# Substitutions in a minibinder against a bacterial acylphosphatase

The starting design, an 82-residue minibinder, lays its first β-strand alongside a strand of the acylphosphatase from a Pseudonocardiales bacterium.

Target sequence: MGEHARLSAWVDGRVQGVGYRYWIRSRARDLGLRGSATNLPDGRVVVVVQGPRDACQSLLEAMDGDDAPGWVGRLVHTWGELAPEPDGFRVG

Starting binder: QAKYYPPIEIGITDKKTGKSLSARAGFSNPSSPEEIRSQALEAANNFKNLLKKAEEYGFSESDKEPIREAYEAYMEIVKEYQ

A model of the two together, with the target as the first chain:
């Protein structure tokens, strides 16, 4: 049983149109996290997840890891206040 | 007393240059309104300094947005506890 956390990350690189959001969803589901990955109009993907802190940290490391499709040039992340989050993981 | 306000932690990584910045700031068990205001101001200053370093490293305005939001959140607390 670990402390729950909320992680937000903005991912910049070649991350739209390459399957990145769906790859992140698969990793989040494996880790038991709820949240979303959304394409932004400026070409970034914003990922929000909530769940055990260790699981969120594992997802953060995967977001710019070598196994992800495309490539990541820059990643900004924050840890912040828990918020109501629906079950599951949404891609938008 | 004060509501629970977990620390805000922000990290920025530029994979091309290897530059990275981070900061973690927030409350440390404040026991009075004066301590809440003082600690909120200290946290706000921490994120203001992070913003300055991000500017020096050439990070974009969009990369800096979460830092500005953290700064503003703590300054709202400073105003609340005048």
């Amino acid at each position: 049983m670990g402390e729950h956390a909320r992680l937000s990350a903005w991912v910049d690189g070649r991350v739209q149109g390459v399957g990145y959001r769906y790859w992140i969803r698969s990793r989040a589901r494996d880790l038991g996290l709820r949240g979303s990955a959304t394409n932004l109009p400026d070409g970034r993907v914003v990922v929000v997840v909530q769940g055990p802190r260790d699981a969120c940290q594992s997802l953060l490391e995967a977001m710019d890891g070598d196994d992800a499709p495309g490539w990541v040039g820059r990643l900004v992340h924050t840890w912040g206040e828990l918020a109501p989050e629906p079950d599951g993981f949404r891609v938008g | 007393q004060a509501k629970y306000y977990p620390p805000i932690e922000i990290g920025i990584t530029d994979k091309k240059t290897g530059k990275s910045l981070s900061a973690r700031a927030g409350f440390s068990n404040p026991s009075s309104p004066e301590e809440i205001r003082s600690q909120a101001l200290e946290a706000a200053n921490n994120f203001k300094n992070l913003l300055k370093k991000a500017e020096e490293y050439g990070f974009s305005e969009s990369d800096k947005e979460p830092i500005r939001e953290a700064y503003e959140a703590y300054m709202e607390i400073v105003k609340e506890y005048q």

Binder Glu9, Gly11, Thr13 and Lys15 form backbone hydrogen bonds with target Trp79, His77, Leu75 and Gly73, respectively. Beside this pairing, a binder loop and the second helix cover target Arg74, Val76 and Trp10. All structures and outcomes here, whether gains, losses or ties, are computed rather than measured.

Every substitution is in the binder, and each variant is compared with its parent, the best design so far.

## p.Gly11Leu

Gly11 pairs with target His77 through its backbone. With leucine there, the modelled interaction gets much weaker and no reliable pose emerges. The paired strands may leave little room for a bulky side chain.

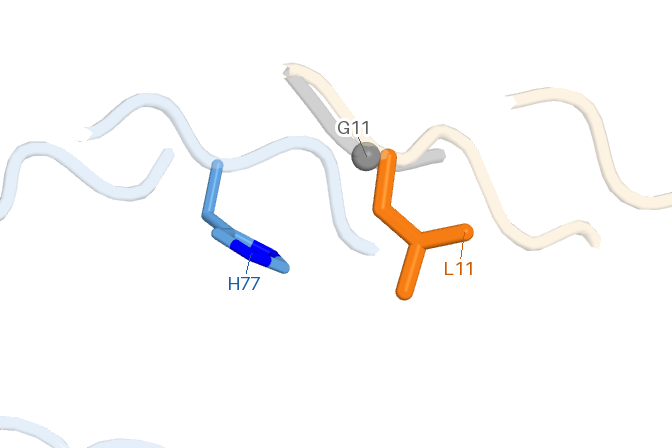
p.Gly11Leu beside target His77, with the old side chain gray, the new one orange and target residues blue. Throughout, dashed lines are the polar contacts of just the one model drawn; the text follows the consensus of the predictions, so the two can differ.

## p.Asp14Glu + p.Pro66Ala

Asp14 grazes target Gly73 and Arg74, while Pro66 rests against target Trp10. The modelled interaction is essentially unchanged, so the parent stays. Glu14 gains a salt bridge to Arg74, but Ala66 hardly reaches Trp10, and binder Lys15 trades its salt bridge with target Asp64 for one with target Asp66. Gains and losses may cancel.

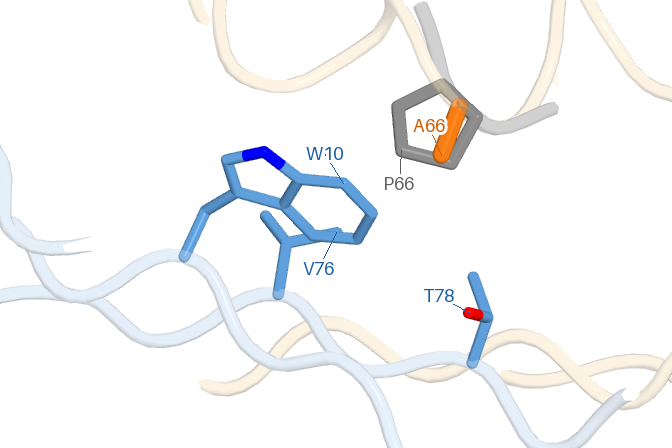
p.Pro66Ala with target Trp10, Val76 and Thr78.

## p.Ile10Phe + p.Phe59Leu

Ile10 lies against target Thr78, and Phe59 against target Arg74. This pair weakens the modelled interaction greatly, leaving no dependable pose. Crowding by the new ring or poorer cover for Arg74 could be responsible.

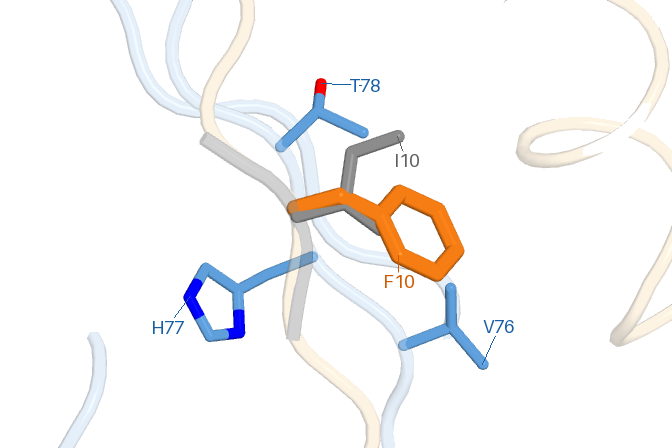
p.Ile10Phe with target Val76, His77 and Thr78.

## p.Ile8Lys + p.Pro66Ile

Ile8 only brushes target Trp79, and Pro66 contacts target Trp10. The modelled interaction gets stronger, and this variant becomes the parent. Lys8 extends the backbone pairing at Trp79 and forms a salt bridge with target Glu81. Ile66 spans Trp10 and target Val76, while binder Ser60 gains a hydrogen bond to target Arg74. Complementary charge and fuller hydrophobic packing could both contribute.

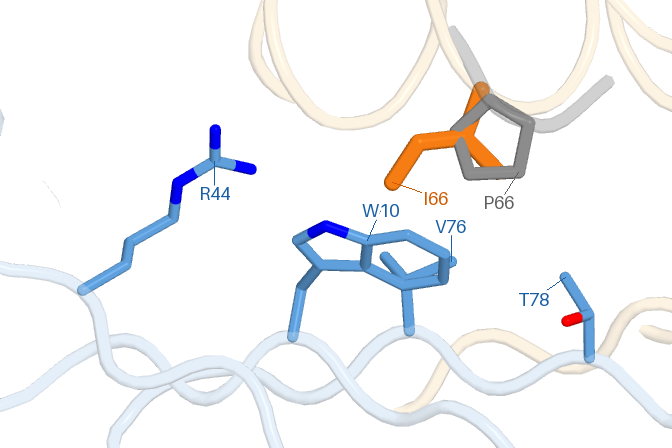
p.Pro66Ile with target Trp10, Arg44, Val76 and Thr78.

## p.Glu9Ala + p.Gly11Met

Glu9 pairs with and leans on target Trp79, while Gly11 pairs with target His77. The result is a much weaker modelled interaction. The backbone bonds survive and Met11 touches His77, but Ala9 loses the packing against Trp79. Either that loss or bulk at position 11 could be costly.

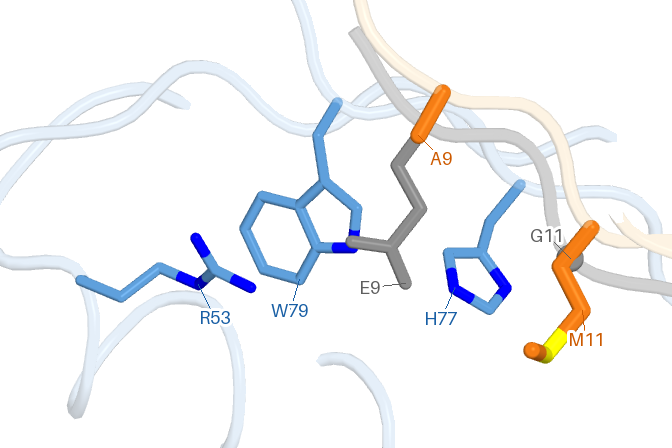
p.Glu9Ala + p.Gly11Met with target Arg53, His77 and Trp79.

## p.Lys8Glu + p.Asp63Lys

Lys8 forms a salt bridge with target Glu81, and Asp63 forms one with target Arg74 while touching target Val76. Reversing both charges makes the modelled interaction far weaker. The binder adopts a different pose, with Glu8 meeting target Arg21 and Lys63 finding no lasting partner. Like charges would face each other in the original pose, which probably disfavors it.

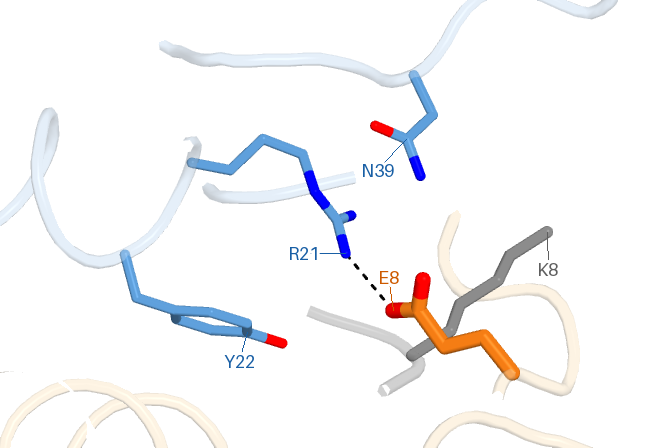
p.Lys8Glu with target Arg21, Tyr22 and Asn39, the old binder laid onto the new pose.

## p.Lys8Gln + p.Asp63Leu

Here the same residues, paired with target Glu81 and Arg74, become neutral. The modelled interaction weakens sharply. Gln8 hydrogen-bonds to Glu81 and Leu63 still touches target Val76, but the salt bridges disappear, along with binder Ser60's bond to Arg74. Charge seems to matter at one or both positions.

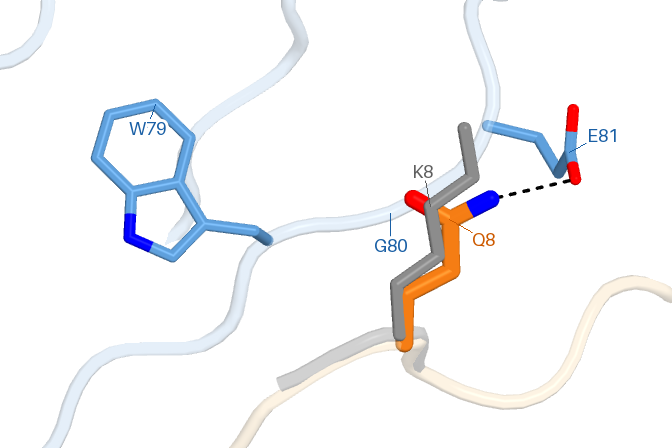
p.Lys8Gln with target Trp79, Gly80 and Glu81.

## p.Tyr5Arg + p.Lys52Ala

Tyr5 rests against target Glu81, whereas Lys52, in the first helix, has no consistent target contact. Together the substitutions strengthen the modelled interaction, and both are carried forward. Arg5 only skims Glu81 and Ala52 stays clear of the target, so the contacts explain little. Longer-range attraction to Glu81 is one possibility.

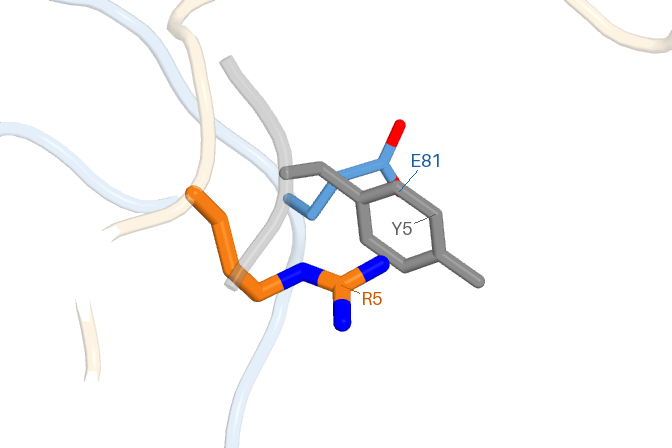
p.Tyr5Arg with target Glu81.

## p.Lys8His + p.Gly11Ser

In this parent, Lys8 pairs with target Trp79 and touches target Gly80 and Glu81, and Gly11 pairs with target His77. The modelled interaction gets weaker. The backbone bonds persist, but His8 contacts Trp79 and Gly80 without reaching Glu81, and Ser11 presses against His77. Even a small side chain may be unwelcome at position 11, though it is not tested alone.

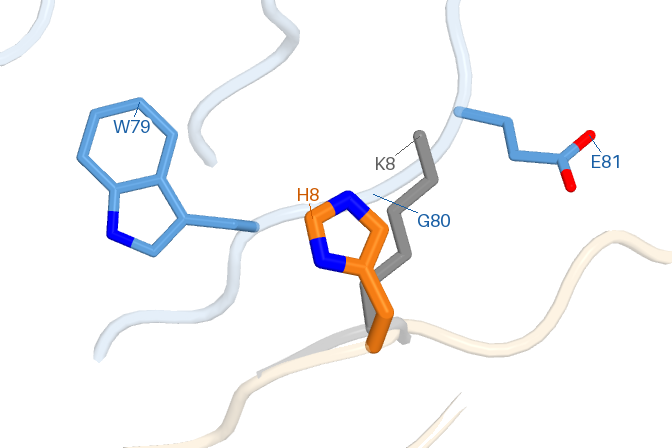
p.Lys8His with target Trp79, Gly80 and Glu81.

## p.Glu9Phe + p.Ile66Leu

Glu9 lies along target Trp79, and Ile66 spans target Trp10 and Val76. This combination gives a weaker modelled interaction. Phe9 adds contact with target His77, but Leu66 loses Val76, and binder Phe59 and Asp63 lose their packing against target Arg74 and Val76, respectively. Looser packing there, or the missing charge at position 9, may outweigh the new contact.

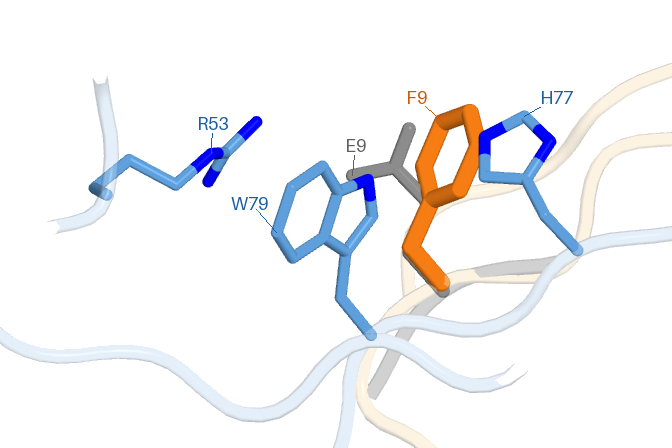
p.Glu9Phe with target Arg53, His77 and Trp79.

## p.Ile12Leu

Ile12 sits against target Val76. With leucine, the modelled interaction strengthens, making this the new parent. Leu12 touches the same residue, so no new partner explains the gain. Its different branching may simply fit this hydrophobic spot better.

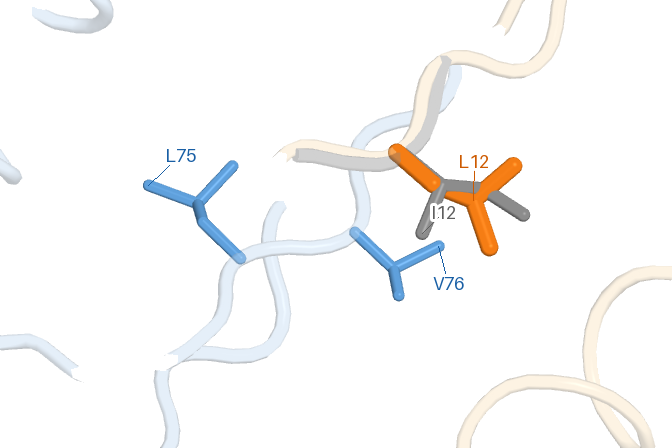
p.Ile12Leu with target Leu75 and Val76.

## p.Ser60Tyr + p.Asp63Tyr

Ser60 hydrogen-bonds to target Arg74, and Asp63 forms a salt bridge with it and touches target Val76. The modelled interaction becomes much weaker. Both tyrosines lie against Arg74, and Tyr63 also reaches target Trp10 and Arg44 and hydrogen-bonds to target Asp12. This wider contact apparently cannot replace the polar partners that Arg74 loses.

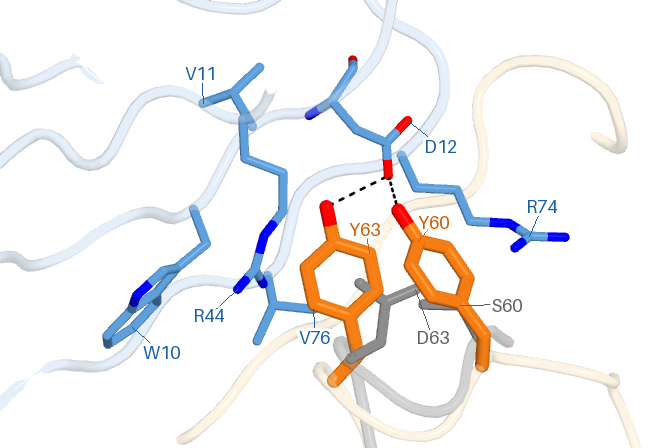
p.Ser60Tyr + p.Asp63Tyr with target Trp10, Val11, Asp12, Arg44, Arg74 and Val76.

## p.Thr13Asp + p.Ile66Val

Thr13 pairs with target Leu75, while Ile66 covers target Trp10 and Val76. A far weaker modelled interaction follows, with no trustworthy pose. Aspartate generally suits β-strands poorly and valine offers less hydrophobic surface, so either could be at fault.

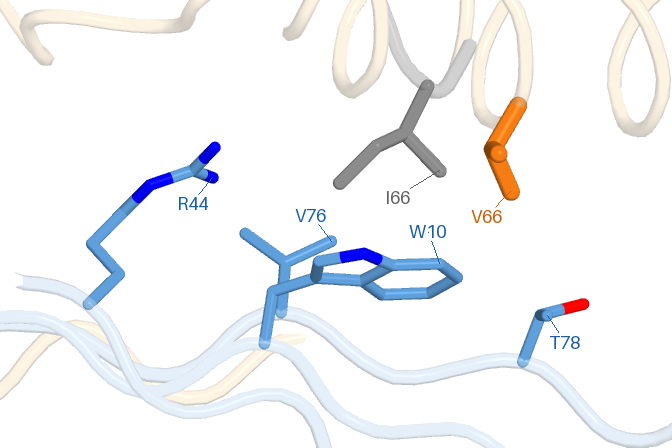
p.Ile66Val with target Trp10, Arg44, Val76 and Thr78.

## p.Phe59Leu

Phe59 lies against target Arg74. Leucine alone makes the modelled interaction much weaker, and it holds no stable target contact. An aromatic face probably suits the arginine better than a shorter aliphatic group. This substitution may also account for much of the earlier loss alongside p.Ile10Phe.

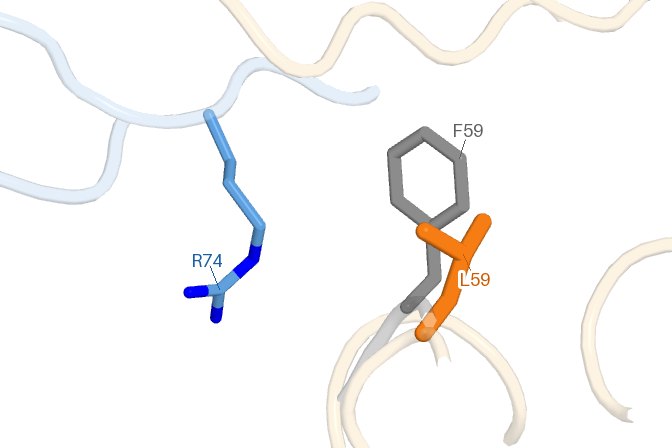
p.Phe59Leu with target Arg74.

## p.Glu9Gln

Glu9 pairs with and rests on target Trp79. Swapping its acid for an amide greatly weakens the modelled interaction. Gln9 keeps those contacts, yet binder Phe59 and Ser60 lose hold of target Arg74 as the interface rearranges. The local contacts do not explain this. Attraction to target Arg53 may matter, although Glu9's salt bridge to it in the starting design is absent from the parent.

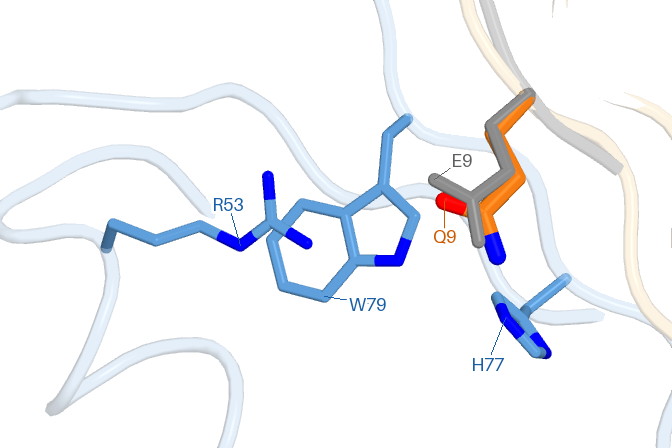
p.Glu9Gln with target Arg53, His77 and Trp79.

## p.Lys8His + p.Lys15Met

Lys8 contacts target Trp79 and Glu81. Lys15 touches target Val72 and Gly73 and makes both a salt bridge and a hydrogen bond with target Asp64. The modelled interaction holds about level, and the parent is kept. His8 retains the backbone bond to Trp79, while Met15 preserves the packing and Gly73 pairing without the polar links to Asp64. These charges therefore look dispensable here, which points tentatively to Ser11 as the problem in the earlier His8 variant.

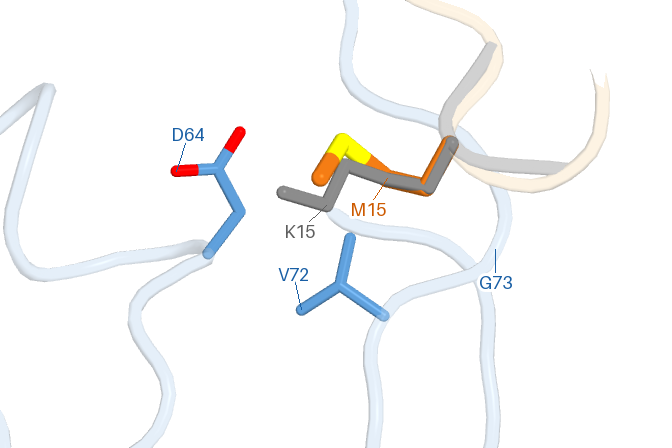
p.Lys15Met with target Asp64, Val72 and Gly73.

## The final design and what the target wants

The best design carries p.Tyr5Arg + p.Ile8Lys + p.Ile12Leu + p.Lys52Ala + p.Pro66Ile. Its modelled interaction is far stronger than the start's, and its interface is confidently predicted, with binder Arg5 now forming a salt bridge to target Glu81.

Final binder: QAKYRPPKEIGLTDKKTGKSLSARAGFSNPSSPEEIRSQALEAANNFKNLLAKAEEYGFSESDKEIIREAYEAYMEIVKEYQ

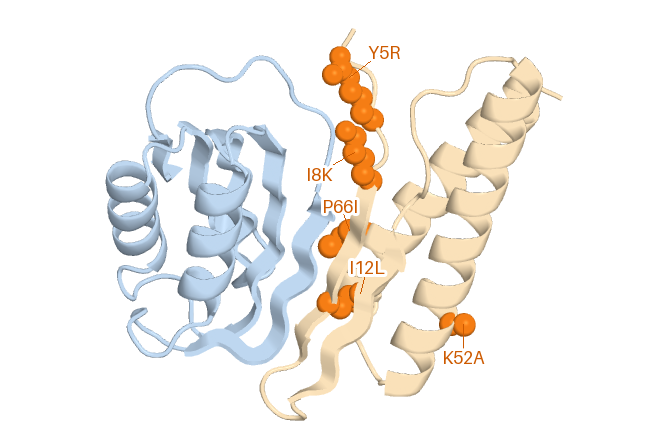
The final complex, with the target pale blue, the binder pale orange and the side chains that differ from the start as orange spheres.

The predictions favor a binder strand paired along target Gly73 to Trp79, with glycine at binder position 11 and glutamate at 9. Every variant replacing either has a weaker modelled interaction. Threonine is the safer choice at 13, although the evidence comes from a combined substitution.

Around target Val76 and Trp10, they favor well-fitted aliphatic side chains: leucine at binder position 12 and, less certainly, isoleucine at 66. Target Arg74 appears to want an aromatic ring at binder position 59, an acid at 63 and a small hydrogen-bonding residue at 60. Basic residues at binder positions 5 and 8 suit target Glu81, though neither is tested alone, and position 15 seems to tolerate a long neutral chain.

The predictions argue against crowding the strand pairing, reversing the charges that face target Arg74 and Glu81, and trading Arg74's polar partners for a larger contact area.